Side-chain swaps in a minibinder against a putative transcriptional regulator

The starting design is an 85-residue helical minibinder, modelled with its first two helices lying against a putative transcriptional regulator from Pseudomonadota.

Target sequence: MTLTLRGLERDGLVSRTVFATVPPRVDYDLTELGHSLKPQLEMLSAWASNNRQAIEQARAKFDQQSSPATSAEDTLRT

Starting design: SLEQNYRDFADLLHSLITNAIAKGAMSPMKGKHIFNLLAKLFELLGKEEKDPDEKRIYRKMSRKLRRDKVMVLKKFGVYSPEDAN

In silico complex, binder last:
């Protein structure tokens, strides 16, 4: 399933307005349902911030305890 | 702060998408679409927001997510000039 603006329109999260200009212009606006996502983004973002250091520490521990050739060398080859 | 929370969320998302693509659990195209949708969501939040401080935060977040998209696509060798938008 591909996440698209048309998918958001189908789900009622955005409204789409087409202007018959040359070339045609399409505007998107959040619906009332779309705006209801704002508190969810705020809550998820607060969680990410509150747990940033814990996640970084877990990542560092994993990288140090995993095979250095698997994690560090693969990263360096990019 | 609200701005720092959103920045930390975007940085976590960047790391999660990068790791998922690297291990074959996500296509770069799906990663691109996730960044594009979130950037658009923040853009639309900013369009309608009347508080100038929050409006600025949403606009910054939209630009950051588009930059993060470009960084991830370049990392995996699938960036094209159309992706800058």
């Amino acid at each position: 399933m591909t996440l698209t603006l048309r998918g958001l329109e189908r789900d009622g999260l955005v409204s789409r307005t087409v202007f018959a200009t040359v070339p045609p212009r399409v505007d998107y606006d959040l619906t009332e349902l779309g705006h209801s996502l704002k508190p969810q983004l705020e809550m998820l973002s607060a969680w990410a911030s509150n747990n940033r250091q814990a996640i970084e520490q877990a990542r560092a521990k994993f990288d140090q305890q995993s095979s250095p050739a698997t994690s560090a060398e693969d990263t360096l080859r990019t | 702060s609200l701005e720092q929370n959103y920045r930390d969320f975007a940085d976590l998302l960047h790391s999660l998408i990068t790791n998922a693509i690297a291990k074959g659990a996500m296509s770069p195209m799906k990663g691109k679409h996730i960044f594009n949708l979130l950037a658009k969501l923040f853009e639309l939040l900013g369009k309608e927001e009347k508080d100038p401080d929050e409006k600025r935060i949403y606009r910054k977040m939209s630009r950051k997510l588009r930059r993060d998209k470009v960084m991830v696509l370049k990392k995996f060798g699938v960036y094209s000039p159309e992706d800058a938008n």

Every structure and outcome here comes from a computed prediction, not from an assay. Target residues are always called "target", and all others belong to the binder.

Helix 1 follows the helical stretch from target L41 to R59. Helix 2 lays a row of leucines against a largely nonpolar surface that includes target L5, L8, Y28 and L30, while the following loop and helix 3 reach target K38. Each variant is made from the template, meaning the best design so far, and is compared with it.

1. In helix 1, D8 rests against and hydrogen-bonds to target S49, and forms a salt bridge with target R52. In helix 2, E48 hydrogen-bonds to target H35 but lies near the like charge of target D29. Should D8L+E48I bind worse than the template? Yes, it is predicted to be far worse. The variant cannot be placed on the target with confidence. Stripping polar partners from both ends of the interface probably outweighs any relief of repulsion, though neither swap can be blamed alone.

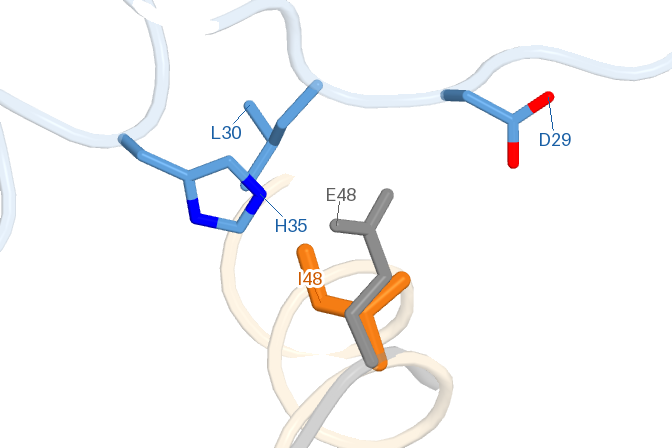
E48I laid onto the earlier pose near target D29, L30 and H35, with the old side chain gray, the new one orange and target residues blue. These views use one predicted model apiece and draw its polar contacts as dashes; the text goes by what most predictions agree on, which may be fewer bonds.

2. L44 in helix 2 lies against target Y28, D29 and L30, and E49 in the loop pairs with target K38. Is L44N+E49Y positive, negative or null for affinity? Strongly negative, by the prediction. No reliable pose emerges. Asparagine puts a polar amide on a mostly greasy patch and tyrosine cannot keep the salt bridge, so either swap or both could be responsible.

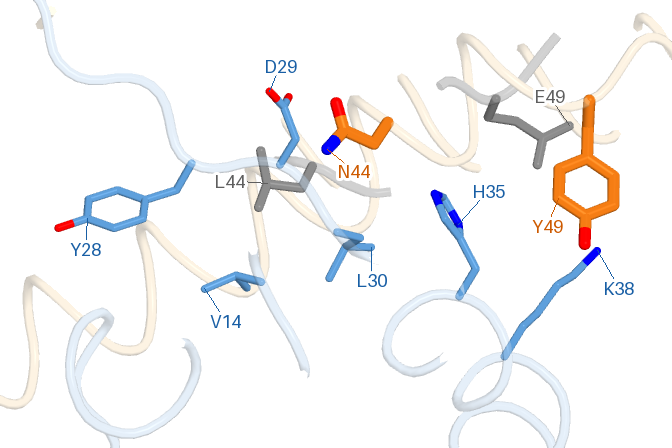
L44N+E49Y with target V14, Y28, D29, L30, H35 and K38.

3. L45, late in helix 2, touches target L30 and K38. Does L45V compromise binding? Yes, predicted binding falls sharply, and the binder's placement becomes uncertain. Valine is shorter than leucine and less comfortable in a helix, so it may fail to fill the space between these target residues.

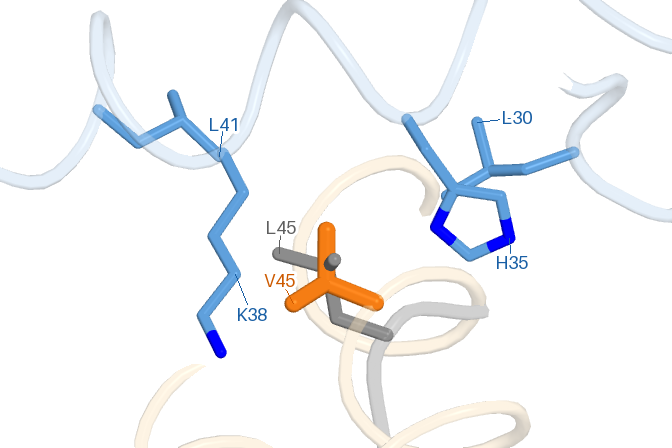
L45V with target L30, H35, K38 and L41.

4. L45F puts an aromatic ring in place of that same leucine beside target L30 and K38. Should this variant bind worse? No, it is expected to bind better, and it becomes the template. F45 keeps both neighbours and also reaches target L41. Elsewhere, Y6 leaves target L41 and E54 loses its salt bridge to target K38. The broad ring probably fills this nonpolar site well enough to outweigh those losses.

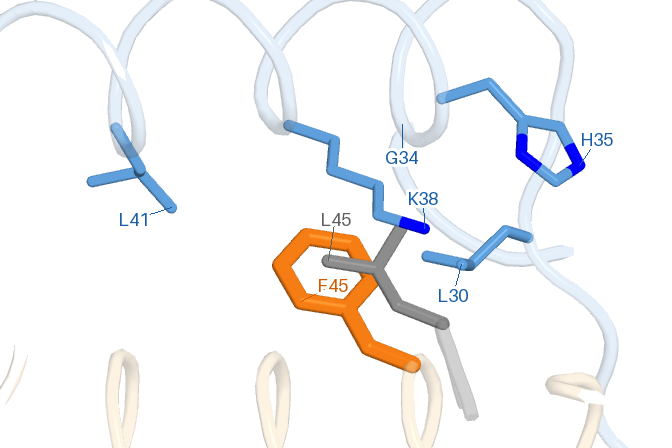
L45F with target L30, G34, H35, K38 and L41.

5. In helix 1, N5 fits against target S45, A46 and S49, hydrogen-bonding to the last, while L12 meets target I55. Is N5S+L12V a gain, a loss or neither? A large predicted loss, with no dependable pose to inspect. Both swaps shorten side chains that face the target, which may loosen helix 1, but their effects cannot be separated.

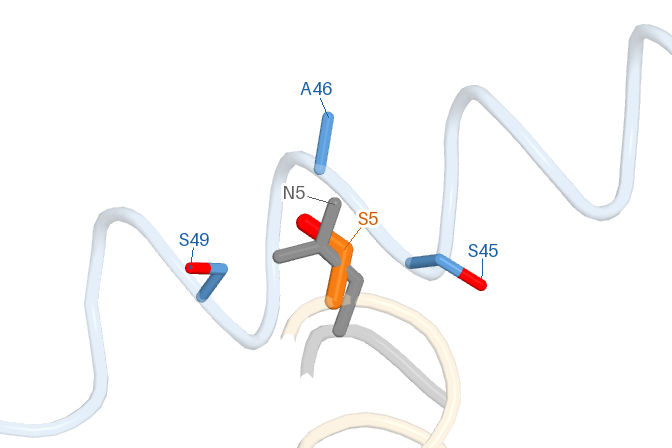
N5S with target S45, A46 and S49.

6. In the current template, L37 of helix 2 leans on target L8. Does L37T weaken binding? No, it is a computed improvement, and the swap is carried forward. T37 still touches target L8, and over in helix 1, S15 regains a hydrogen bond to target R59. A smaller, partly polar side chain seems sufficient here, although the local contacts do not explain why it does better.

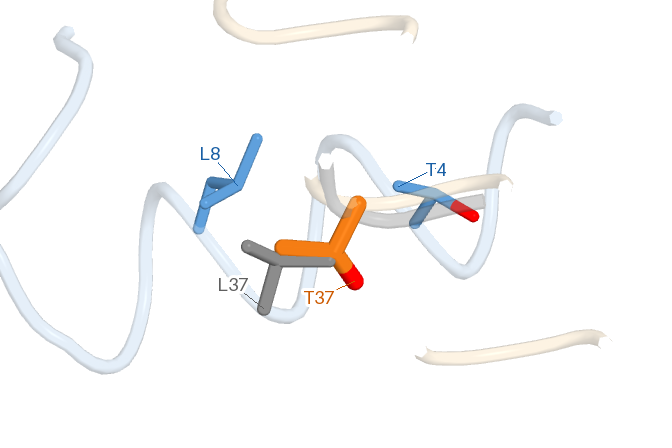
L37T with target T4 and L8.

7. F45 sits among target L30, K38 and L41, and F45Y adds a hydroxyl to its ring. Should the variant bind worse than the template? No, about the same in the prediction, so F45 stays. Y45 keeps target L30 and K38 and hydrogen-bonds to the backbone of target G34 and K38. It gives up target L41, however, and K47 loses its links to target Y28 and D29. The gains and losses plausibly cancel.

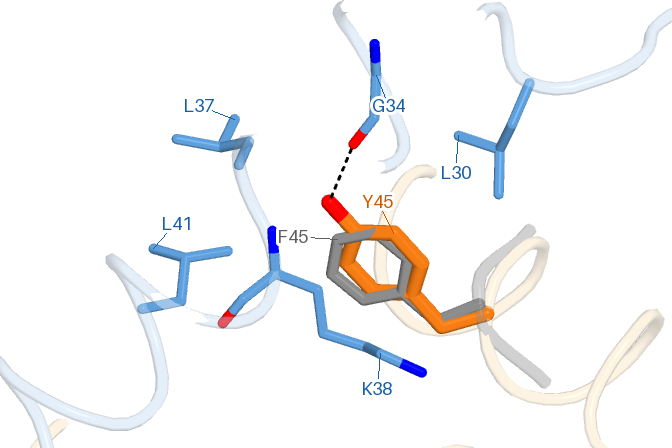
F45Y with target L30, G34, L37, K38 and L41.

8. Along helix 2, K40 lies across target T4, L5 and L8, while E48 hydrogen-bonds to target H35 and now pairs with target K38. How does K40N+E48K rate for affinity? Strongly negative, as modelled. N40 retains only target L5. K48 abandons its former partners for a salt bridge with target D29, and K47 loses its hold on target Y28 and D29. The reversed charge may set the two lysines competing for one carboxylate, though the swap at 40 could also contribute.

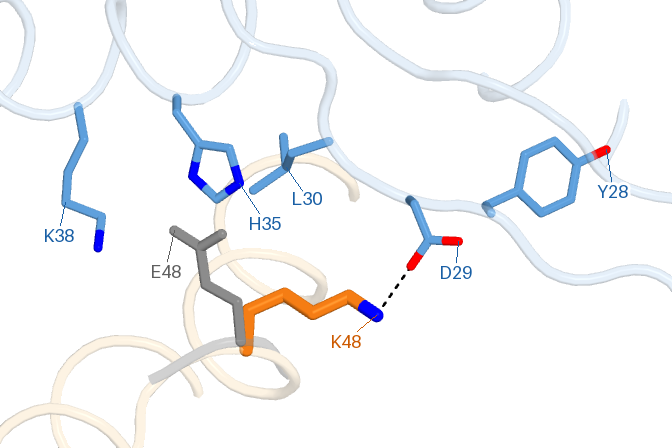
E48K with target Y28, D29, L30, H35 and K38.

9. F45M replaces the ring touching target L30, K38 and L41 with a flexible nonpolar chain. Does it compromise binding? Yes, severely, according to the prediction. M45 touches only target K38. Y6 returns to target L41, and E54 and Y58 recover polar links to target K38, without making up the difference. Together with the leucine and valine results, this suggests that the site needs the bulk and flat shape of a ring.

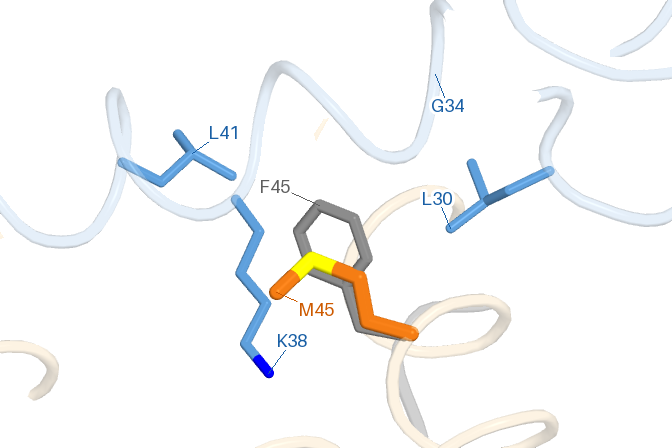
F45M with target L30, G34, K38 and L41.

10. N36 in helix 2 only grazes target T4. Should N36D bind worse? No, it is expected to bind about as well, and the template is unchanged. D36 makes the same glancing contact. The position is probably exposed enough for water to accommodate the new charge.

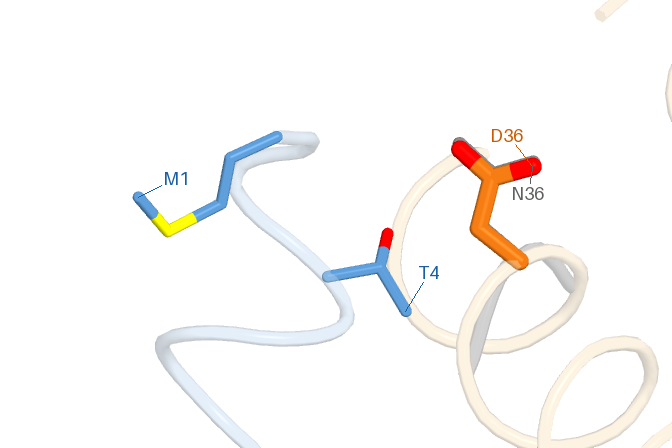
N36D with target M1 and T4.

11. K47, near the end of helix 2, hydrogen-bonds to the backbone of target Y28 and forms a salt bridge with target D29. Is K47M positive, negative or null? Negative, by a wide predicted margin. M47 finds no lasting partner, S15 loses its bond to target R59, and K40 slips off target L8. Methionine has similar reach but lacks the charged amine, which likely accounts for part of the drop. The lost K47 links may not explain all of it, since F45Y loses them at no net cost.

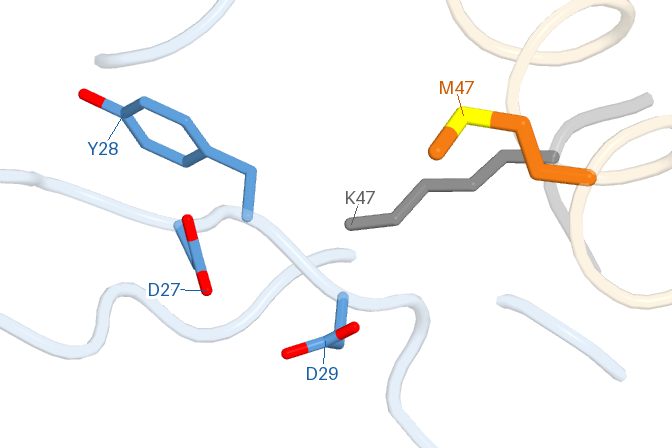
K47M with target D27, Y28 and D29.

12. K40 contacts target T4, L5 and L8, whereas E43, a turn further along helix 2, has no consistent contact. Does K40A+E43M impair binding? No, predicted binding improves, and both swaps enter the template. A40 merely brushes target M1, T4, L5 and L8, and M43 brushes target L5. L44 picks up target Y28, and the backbone of Q4 hydrogen-bonds to target S49, against which N5 no longer packs. Removing charges beside a nonpolar patch may help the helix settle, but neither swap can be credited alone.

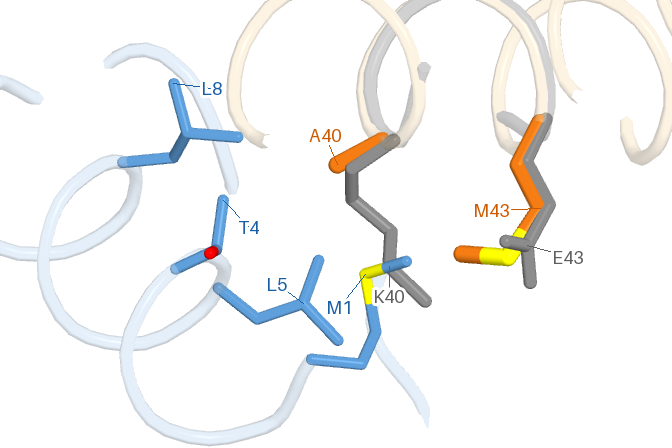
K40A+E43M with target M1, T4, L5 and L8.

13. Y58 reaches from helix 3 to rest on target K38. Should Y58W bind worse than the template? Yes, it is predicted to be worse. W58 still touches target K38, but L2 loses target E42, F42 loses target L41, and the Q4 backbone bond disappears. N5 regains its packing on target S49, and D8 its salt bridge to target R52. These scattered changes suggest that the larger ring nudges the whole binder into a poorer fit.

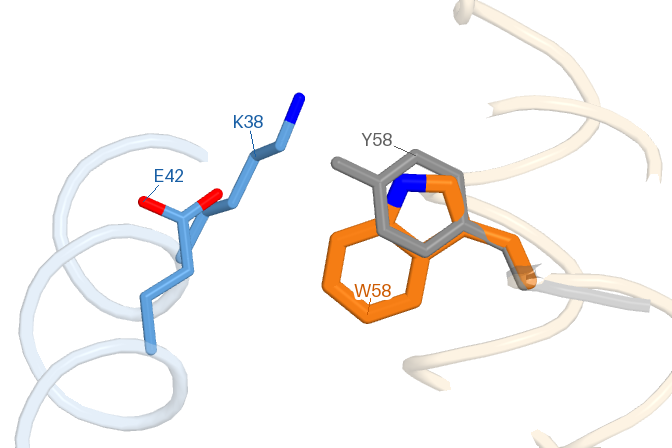
Y58W with target K38 and E42.

14. Q4, early in helix 1, hydrogen-bonds to target S49 through its backbone. Does Q4S count as positive, negative or null for affinity? Most likely null, by the computation, so Q4 is retained. S4 only skims target S49, while N5 packs against that serine again. The glutamine side chain was not making the bond, which may be why shortening it matters little.

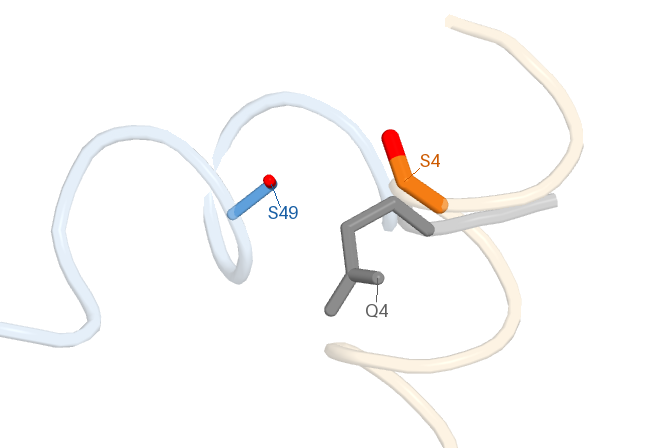
Q4S with target S49.

15. Y58D trades the helix 3 ring lying on target K38 for a short acid. Does it compromise binding? Yes, modelled binding is far worse. D58 makes no stable contact with the target. The Q4 backbone bond goes too, although N5 packs against target S49 and Y6 gains a hydrogen bond to target E42. Aspartate has a suitable charge for lysine but probably cannot reach it. Given the tryptophan result, tyrosine appears to be a good size for this gap.

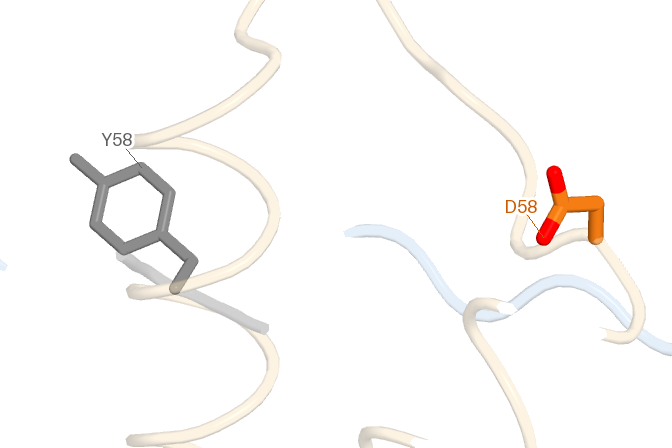
Y58D with the old binder laid onto the new pose, where no target residue is near enough to draw.

16. F45 nestles against target L30, K38 and L41, and nearby K47 holds target Y28 and D29. Should F45Q+K47M bind worse? Yes, far worse is the prediction, and no trustworthy pose results. K47M is already very costly alone. Putting a polar amide in place of the ring is probably harmful too, but this pair cannot show how much it adds.

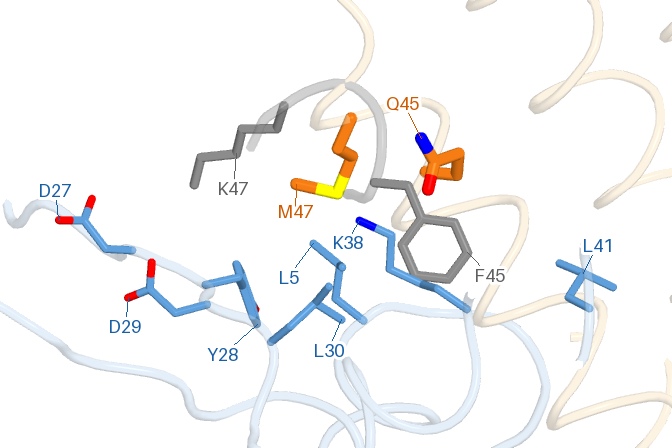
F45Q+K47M with target L5, D27, Y28, D29, L30, K38 and L41.

17. L44 in helix 2 now covers target V14, Y28 and L30. Is L44G favorable, unfavorable or neutral? Highly unfavorable for predicted affinity. G44 keeps only a faint contact with target L30, the binder's L41 leaves target L8, and the Q4 backbone bond is lost. Added packing by N5 on target S49 and E48 on target H35 does not compensate. Glycine likely leaves the nonpolar patch unfilled and may also destabilize the helix.

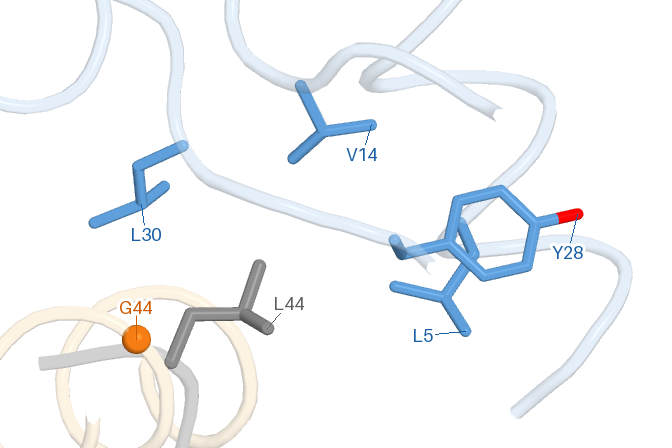
L44G with target L5, V14, Y28 and L30.

18. L12 in helix 1 rests on target I55, and L38 in helix 2 scarcely reaches target L41. Does L12F+L38H compromise binding? Yes, it is expected to weaken it. F12 keeps target I55 and adds target W47, while H38 has no persistent contact. F45 loses target L41, which Y6 and F9 now touch, and Y58 hydrogen-bonds to target K38. A polar histidine may disturb the packing near F45, or the bulkier F12 may shift helix 1; the pair leaves this open.

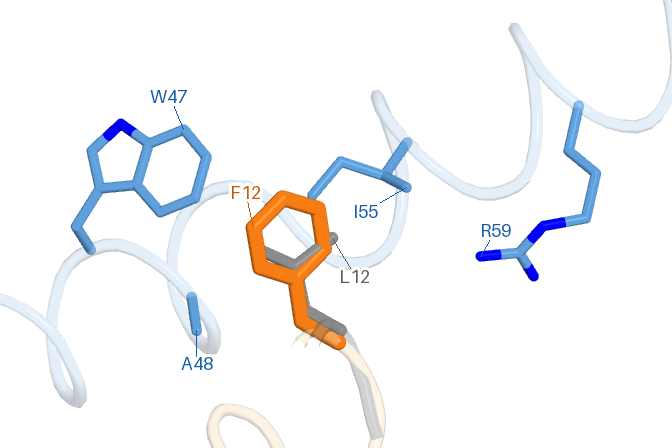
L12F with target W47, A48, I55 and R59.

The best design overall is variant 12, which carries L37T+K40A+E43M+L45F. It is predicted to bind far better than the starting design, and its interface is modelled with confidence.

Final design: SLEQNYRDFADLLHSLITNAIAKGAMSPMKGKHIFNTLAALFMLFGKEEKDPDEKRIYRKMSRKLRRDKVMVLKKFGVYSPEDAN

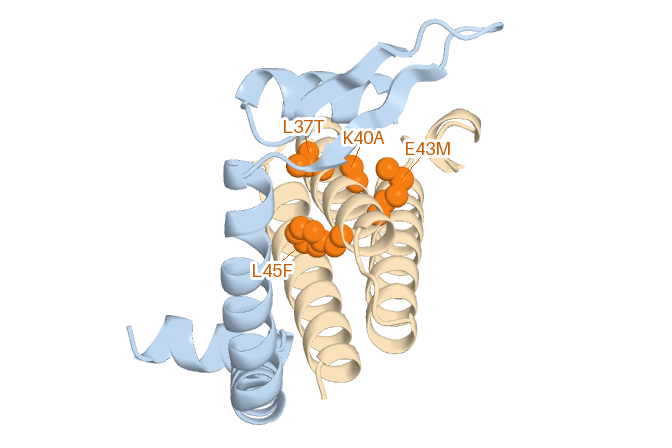
The whole final complex, with the target pale blue, the binder pale orange and the side chains that differ from the start as orange spheres.

The predictions favor a binder anchored by the end of helix 2. Position 45 wants an aromatic ring, phenylalanine or tyrosine, against target L30 and K38, and position 44 wants a substantial nonpolar side chain such as leucine over target V14, Y28 and L30. Complementary charges surround this patch: K47 faces target D29, and E48 and E49 face target K38, although the case for the two acids rests on paired swaps. Tyrosine is the best of the residues tried at 58.

Near the start of the target chain, the predictions favor threonine at 37 and the uncharged pair A40 and M43. Helix 1 supplies the other side of the interface, with polar N5 and D8 at target S49, F9 on target L44 and S45, and L12 on target I55, though none of these is tested alone. Positions 4 and 36 tolerate the polar swaps tried. The changes to avoid are removing the ring at 45, stripping the side chain at 44, neutralizing K47, and putting a larger ring or a short acid at 58. Reversing the charge at 48 is also suspect.